# Side-chain requirements of a minibinder against a bacterial dehydratase

The target was a bacterial dehydratase with the sequence: MTIPTFDSLNVGDKIPGLKTPSVSRHTLALYCGASGDHNPIHVDLDFAKSSGLDDVIAHGMLSAGYLAQMLTNWVPQSALKSFNNRFTAMTQIGDTVSCSGKIVEKFEKDGEKFIRLELYTNTPQAQTIVAEAVAVLA

The starting minibinder had the sequence: SERDRRDIAEIRAIAAALGIPADVTLLDDGTIRIIFKVDPDDFEDDIDMFAHYNRIAAPVFRRRGGTLTVSITPLPDGIIEVQIDYN

In silico complex, binder last:
């Protein structure tokens, strides 16, 4: 896998995407342990229903982590100058999460070459994250 | 609000228990802002690193109806600064 160069890219280009495994109850149980986030909304069906949900929901950071992984599969961490994400909907149990992105700007500043990316996570029900990143490329 | 003060106190306690310096403030517009530093080399992958962010900020991730943002900025020596805002 080759790191892209500034000149090889155009505004509107899509970057390589990432699709997660289906989010299972087992996945969320393991993520509770890994993250230390033991909110019962993620594992306790009775609690989730009492909170107005049909079922337990995934941790938002699980999807954000996959989105970040899509980026660092494509460019090294050191190339990222900013990565900002906003959570816009919840991931339902059983969903796959589709990570995607596109180049929205190319610019040069002080002899360095930058791209700006719009990034997303989506499930079949909703867009769950909207994000922006800036990377420096050769 | 009293919920804001409770959640901020809990975030500070989590950070202290983990030995992580964290700056936790309530901004004038009601935003809870959490700032801390991470060395990406301490983590196997980005999923693990973002799980770490979730651990520190768990009280704001339990909230509903607001806007949650996660921002990273590079610092020297390969360190990153992480900012989590909830409003």
């Amino acid at each position: 896998m080759t790191i892209p160069t500034f000149d090889s890219l155009n505004v509107g280009d899509k970057i390589p995407g990432l699709k997660t495994p289906s989010v299972s109850r087992h996945t969320l149980a393991l993520y509770c342990g890994a993250s230390g986030d033991h909110n019962p909304i993620h594992v306790d069906l009775d609690f989730a229903k009492s909170s107005g949900l049909d079922d337990v929901i995934a941790h938002g950071m699980l999807s954000a982590g996959y989105l970040a992984q899509m980026l660092t599969n494509w460019v090294p961490q050191s190339a990222l100058k900013s990565f900002n994400n906003r959570f816009t909907a919840m991931t339902q149990i059983g969903d796959t999460v589709s990570c995607s992105g596109k180049i929205v700007e190319k610019f040069e500043k002080d002899g360095e070459k930058f791209i700006r990316l719009e990034l997303y996570t989506n499930t079949p029900q909703a867009q769950t994250i909207v994000a922006e990143a800036v990377a420096v490329l050769a | 609000s009293e919920r804001d003060r409770r959640d901020i106190a809990e975030i500070r306690a989590i950070a202290a228990a983990l030995g992580i310096p964290a700056d936790v403030t309530l901004l004038d517009d009601g935003t809870i802002r959490i700032i801390f530093k991470v060395d990406p080399d301490d983590f196997e992958d980005d999923i693990d690193m973002f799980a770490h962010y979730n651990r520190i900020a768990a009280p704001v991730f339990r909230r509903r109806g607001g806007t949650l943002t996660v921002s990273i900025t590079p610092l020297p020596d390969g360190i990153i600064e992480v900012q989590i805002d909830y409003n």

All structures described here, and every gain, loss or absence of change in binding, were estimated by computation and not measured.

## The helix beside target Tyr31 and Ser35

The first variant changed binder Ala51, in the second helix, to Leu. The alanine lay against target Tyr31 and Ser35, and its backbone formed a hydrogen bond with Tyr31. Predicted affinity fell sharply, and the starting sequence remained the working design, the one on which further mutations were made. The model could not place the variant on the target with confidence. A likely explanation is that the helix approached so closely here that a methyl group fitted where a branched leucine could not.

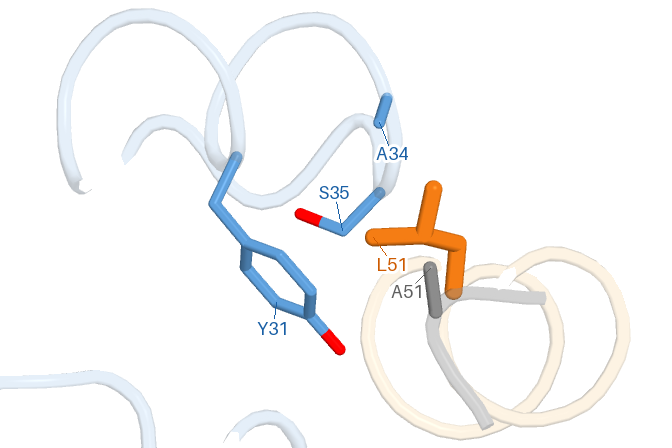
Binder Ala51 to Leu is laid onto the earlier design's pose, with the old side chain in gray, the new one in orange and target Tyr31, Ala34 and Ser35 in blue. Only one of the repeated predictions is pictured each time, with dashes for its possible hydrogen bonds; the discussion ignores those that don't recur across predictions.

The next variant combined binder Met49 to Asn with Ala51 to Leu. Met49 only grazed target Gln77, whereas Ala51 rested on Tyr31 and Ser35. The pair was predicted to weaken binding greatly and was dropped. No reliable complex emerged. Since Leu51 alone had been enough to cause a large loss, the result said little about Asn49.

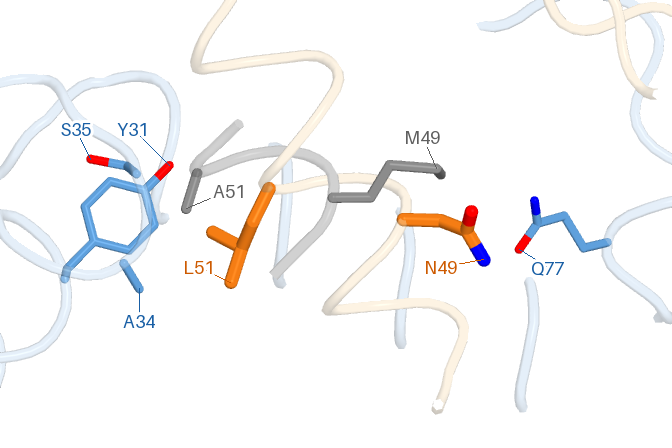
Binder Ala51 to Leu and Met49 to Asn are shown with target Tyr31, Ala34, Ser35 and Gln77.

One helical turn beyond Ala51, binder Asn54 was changed to Val. The asparagine sat among target Ser35, Asp37 and Met61 and was hydrogen-bonded to Asp37. By the model, this variant was far less likely to bind, and Asn54 was kept. The bound arrangement was uncertain, but the chemistry suggested a reason. A valine side chain cannot donate a hydrogen bond to a carboxylate, and its branching close to the backbone is also poorly suited to a helix.

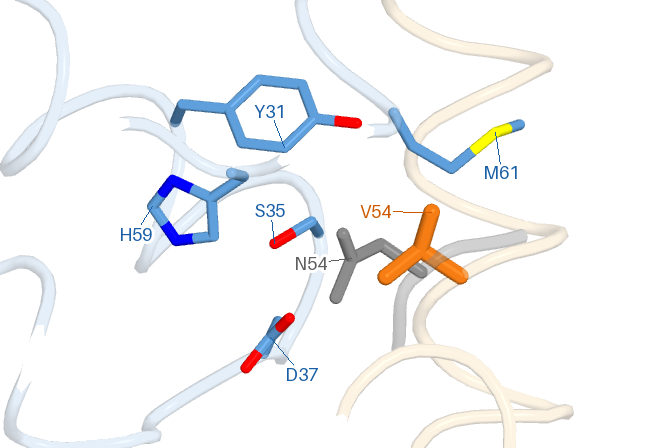
Binder Asn54 to Val is shown among target Tyr31, Ser35, Asp37, His59 and Met61.

Three binder mutations were then made together: Met49 to Leu, Ala51 to Leu and Arg62 to Leu. Met49 lay at the fringe of target Gln77, Ala51 met Tyr31 and Ser35, and Arg62 leaned on Asn39. Predicted affinity dropped steeply, leaving the working design unchanged. The model offered no dependable pose. Crowding by Leu51 was again a sufficient explanation, and the other two leucines could not be judged separately.

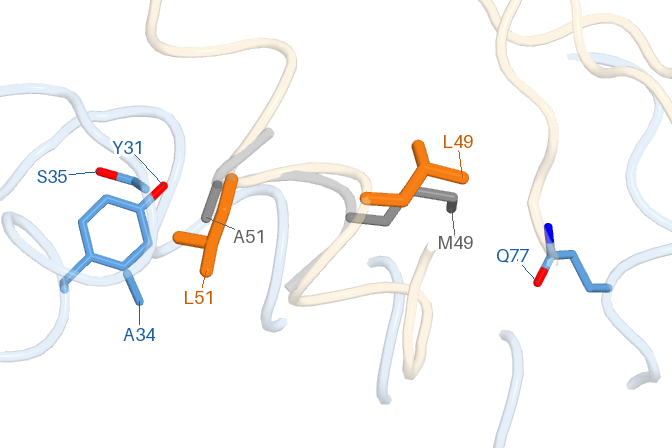
Binder Ala51 to Leu and Met49 to Leu appear beside target Tyr31, Ala34, Ser35 and Gln77.

## The paired strand and the start of the helix

In the binder's third strand, Leu68 was mutated to Pro. The leucine lay against target Phe87, and the two residues were joined by a hydrogen bond between their backbones. The mutation was predicted to weaken binding severely and was not retained. Pro68 still touched Phe87, as binder Thr67 now did, but the backbone bond had gone. Proline lacks an amide hydrogen and restricts the backbone, so it probably disrupted the pairing of the two strands in a way that side-chain contact could not repair.

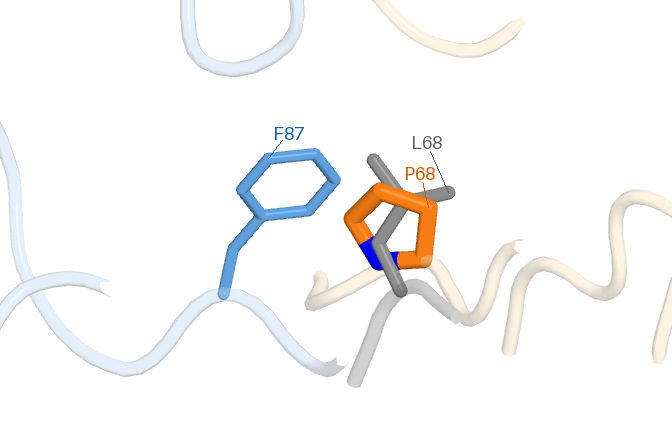
Binder Leu68 to Pro is shown against target Phe87.

Another variant carried binder Asp45 to Asn, Asp46 to Pro and Ser71 to Asp. Asp45, in a loop, scarcely reached target Gln69. Asp46, at the start of the second helix, contacted target Ala68, Gln69 and Thr72, with hydrogen bonds to the latter two, while Ser71 was hydrogen-bonded to target Asn84. Predicted affinity rose, and all three mutations entered the working design.

Asn45 remained marginal, and Pro46 and Asp71 touched the same target residues as their predecessors without the hydrogen bonds. Elsewhere, binder Ala51 gained contact with target Ala34, while binder Ile47 and Thr67 lost contact with target Gln69 and Arg86, respectively. These changes did not readily explain the gain. Proline often suits the first turn of a helix and may have stiffened it, but no variant isolated its contribution.

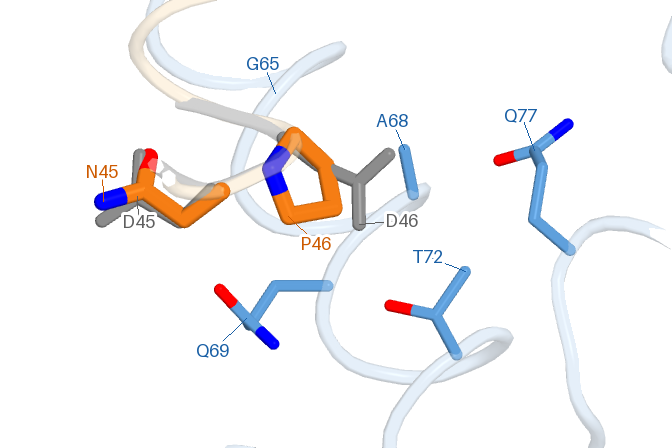
Binder Asp46 to Pro and Asp45 to Asn are shown with target Gly65, Ala68, Gln69, Thr72 and Gln77.

## The surface around target Met61

Binder Phe50 was next changed to Tyr. Its ring occupied a largely nonpolar surface formed by target Met61, Ala64, Gly65, Ala68 and Phe83. Predicted affinity was essentially unchanged, and the working design kept Phe50. The tyrosine preserved these contacts except that with Phe83, and binder Pro46 no longer met target Thr72. The small alanine and glycine residues of the target helix apparently left room for either ring, with no net benefit from the hydroxyl.

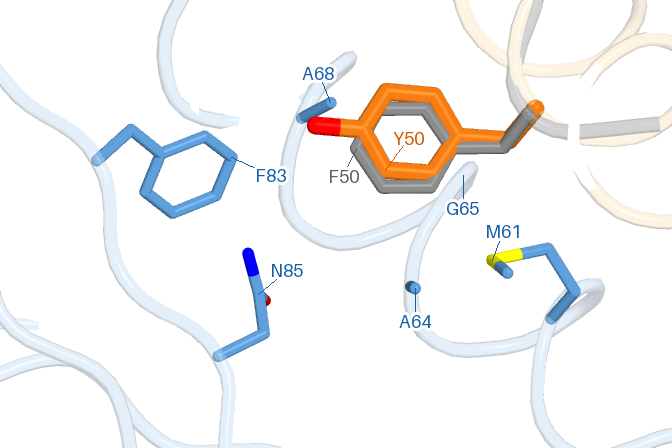
Binder Phe50 to Tyr is shown with target Met61, Ala64, Gly65, Ala68, Phe83 and Asn85.

The same binder residue, spanning the target helix and Phe83, was then mutated from Phe50 to Asn. The model rated this variant much less likely to bind, and it was set aside. It yielded no trustworthy complex. Taken with the tolerance of tyrosine, the result suggested a need for a broad ring, since a short polar amide would leave much of the hydrophobic surface uncovered.

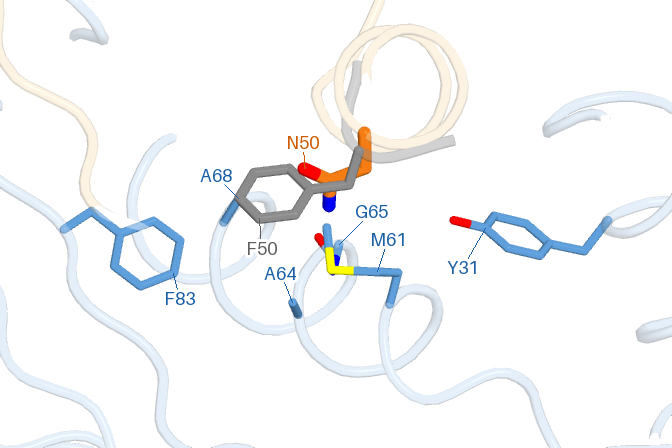
Binder Phe50 to Asn is shown with target Tyr31, Met61, Ala64, Gly65, Ala68 and Phe83.

A broader variant combined binder Phe50 to Ile, Asn54 to Phe and Val70 to Gln. All three original residues touched target Met61. Phe50 also covered the adjoining helix, Asn54 bonded to target Asp37, and Val70 met target Phe87 and Asn85. A large fall in predicted affinity followed, and none of the mutations was kept. The binder could not be positioned reliably. Loss of the ring at 50, loss of the polar partner for Asp37 and a polar group at 70 were all plausible causes that could not be separated.

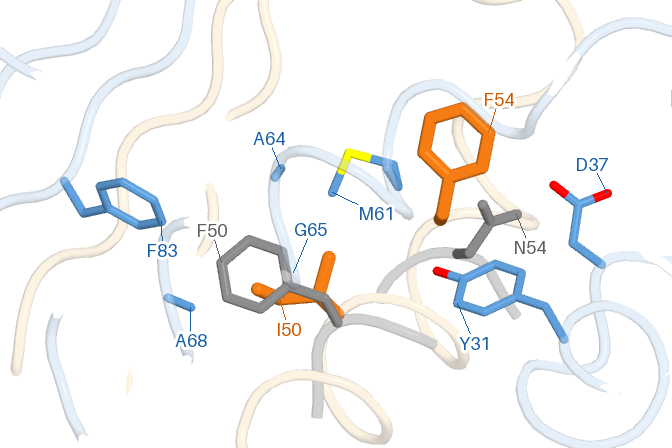
Binder Phe50 to Ile and Asn54 to Phe appear with target Tyr31, Asp37, Met61, Ala64, Gly65, Ala68 and Phe83.

Binder Val70 to Ser was tested alone. The valine side chain nestled against target Met61 and Phe87, while its backbone was hydrogen-bonded to Asn85. This mutation was predicted to weaken binding markedly, so Val70 stayed. Serine maintained the backbone pairing and hydrogen bonding with Asn85 but reached neither Met61 nor Phe87. Binder Thr67 regained target Arg86, and binder Arg55 lost a hydrogen bond to the backbone of target Gly33. Strand pairing thus seemed insufficient without a nonpolar side chain to fill the adjacent space.

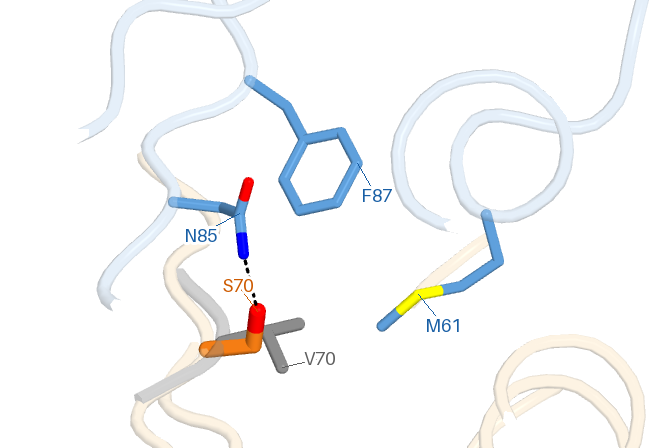
Binder Val70 to Ser is shown beside target Met61, Asn85 and Phe87.

Binder Phe61 to Lys was paired with Thr69 to Leu. In the working design, Phe61 touched target Met61 and Thr69 lay along target Arg86. Predicted affinity fell substantially, and the pair was discarded. Lys61 left the methionine and formed a salt bridge with target Asp37, which binder Ala58 now also touched, while Leu69 stayed against Arg86. The salt bridge may not have repaid the lost hydrophobic contact and the cost of drawing a charge out of water, although an effect of Leu69 could not be excluded.

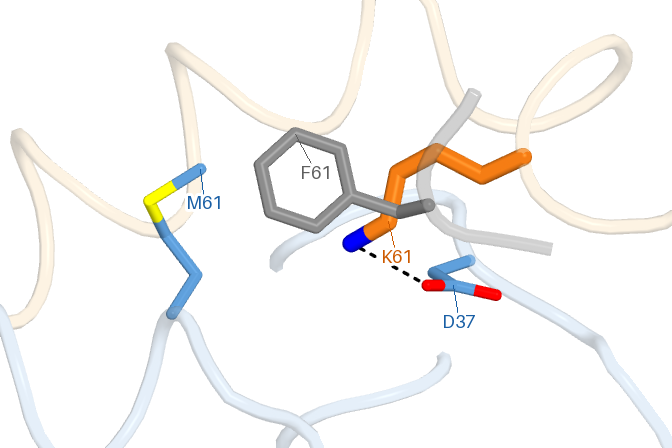
Binder Phe61 to Lys is shown with target Asp37 and Met61.

## Contacts along the length of the helix

Binder Ala51 to Leu was next combined with Arg55 to Ser. Ala51 now fitted against target Tyr31, Ala34 and Ser35. Arg55 donated hydrogen bonds to the backbone of target Gly33 and Ala34, and it both touched Ser35 and bonded to it backbone to backbone. The variant was far less likely to bind, by the model, and was not carried forward. No well-defined complex was obtained. Shortening residue 55 evidently did not rescue Leu51 and probably removed the reach to Gly33 and Ala34, though its own cost remained unknown.

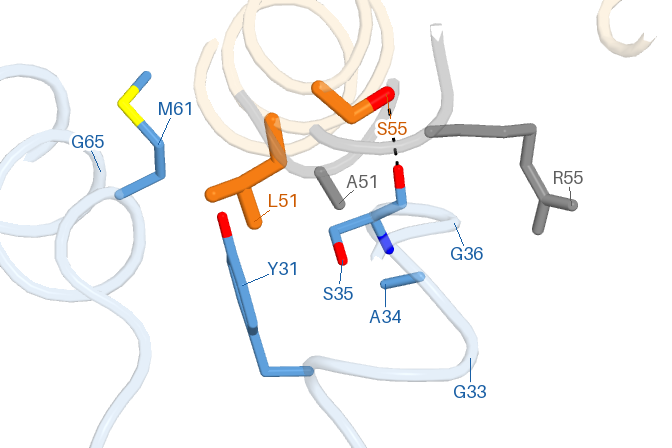
Binder Ala51 to Leu and Arg55 to Ser are shown with target Tyr31, Gly33 to Gly36, Met61 and Gly65.

The following variant introduced binder Asn45 to Leu, Ile47 to Gln and Arg62 to Tyr. Asn45 brushed target Gln69, Ile47 covered Gly65 and Tyr66, and Arg62 rested on Asn39. Together the mutations were predicted to weaken binding considerably, and the working design stood. The model settled on no convincing placement. Putting a polar glutamine against the target helix was one reasonable explanation, but none of these mutations was examined alone.

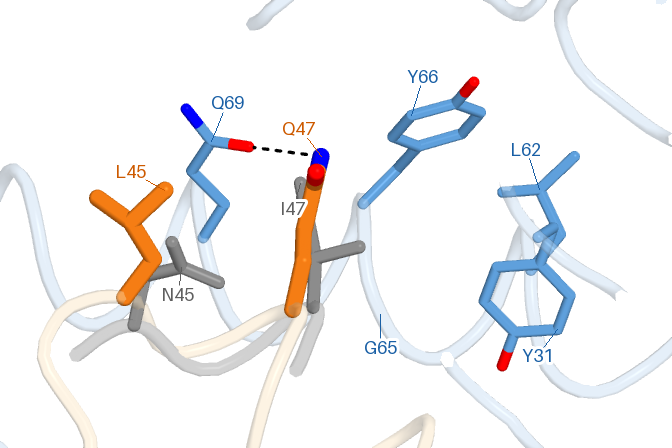
Binder Ile47 to Gln and Asn45 to Leu appear with target Tyr31, Leu62, Gly65, Tyr66 and Gln69.

## The edge from target Gln77 to Phe83

Binder Ile72, in the third strand, was changed to Glu. The isoleucine touched target Phe83 and paired with it through the backbone. The mutation was predicted to strengthen binding, and Glu72 joined the working design. Glutamate kept both interactions and gained no new partner, so the contacts did not account for the improvement. Its methylene groups may have supplied enough contact with the ring while the carboxylate remained in water.

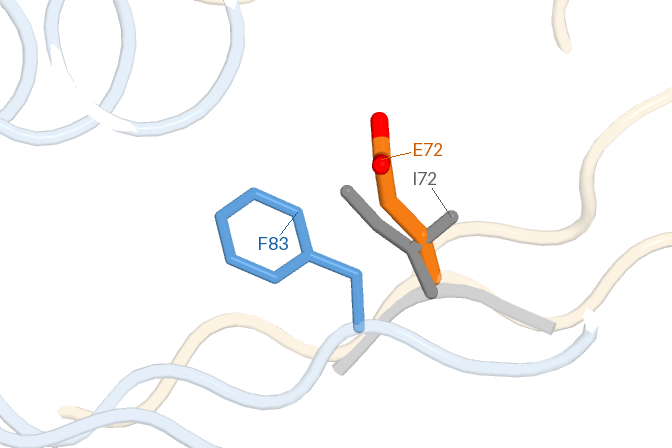
Binder Ile72 to Glu is shown against target Phe83.

In a binder loop, Pro40, which rested against target Gln77, was mutated to Thr. Predicted affinity held about level, and the proline was retained. Thr40 made only glancing contact with Gln77, while binder Pro74 gained target Leu80 and binder Arg55 lost its bond to target Gly33. Either these small shifts offset one another, or the loop contact contributed little.

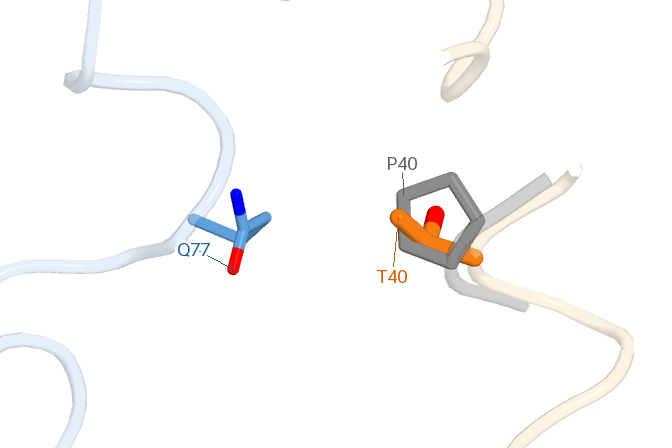
Binder Pro40 to Thr is shown beside target Gln77.

Binder Phe61 to Leu was made together with Pro74 to Thr. Phe61 lay against target Met61, and Pro74, in the third strand, against target Lys81. By the model, the variant was more likely to bind, and it became the working design. Leu61 preserved the contact with Met61 that lysine had lost. Thr74 still touched Lys81, now paired with its backbone and also formed a hydrogen bond to the backbone of target Leu80, although binder Arg55 lost its bond to target Gly33. Replacing proline supplied an amide hydrogen and a hydroxyl, which plausibly helped by extending the strand pairing, but the gain could not be assigned to either mutation alone.

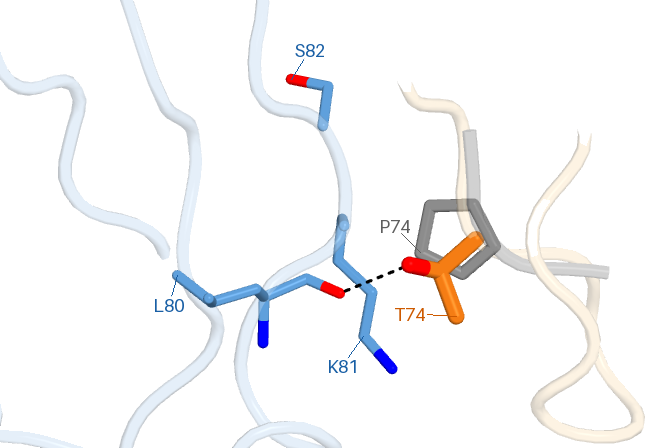
Binder Pro74 to Thr is shown with target Leu80, Lys81 and Ser82.

## The interface as a whole

The best design carried Asp45 to Asn, Asp46 to Pro, Phe61 to Leu, Ser71 to Asp, Ile72 to Glu and Pro74 to Thr. Its predicted affinity was far above that of the starting design, and its interface was modelled with confidence.

Its sequence was: SERDRRDIAEIRAIAAALGIPADVTLLDDGTIRIIFKVDPDDFENPIDMFAHYNRIAAPVLRRRGGTLTVDETTLPDGIIEVQIDYN

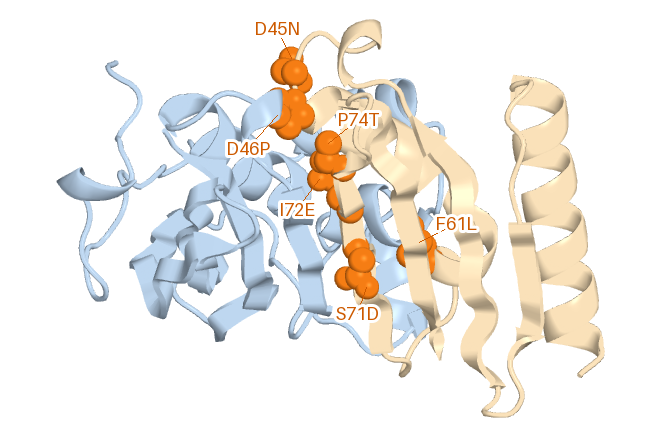
The whole final complex is shown with the target in pale blue, the binder in pale orange and the side chains that differ from the start as orange spheres.

The predictions favored a binder that presented a closely fitted helix beside a paired strand. On the helix, they favored an aromatic ring at binder position 50 over target Ala64, Gly65 and Ala68, a small residue at 51 against target Tyr31 and Ser35, and a hydrogen-bond donor at 54 for target Asp37. Pro46, nonpolar residues at 47 and 61, and Arg55 reaching the target backbone also belonged to the preferred arrangement, although their support came only from combined mutations.

On the strand, the predictions favored backbone hydrogen bonds from binder positions 68, 70, 72 and 74 to target Phe87, Asn85, Phe83 and Lys81, respectively. Position 70 called for a nonpolar side chain against target Met61 and Phe87, whereas glutamate was preferred to isoleucine at 72. The changes to avoid, by the model, were added bulk at 51, small polar residues at 50 or 70, a nonpolar replacement for Asn54, probably a charge at 61, and proline where the strand needed its backbone to pair with the target.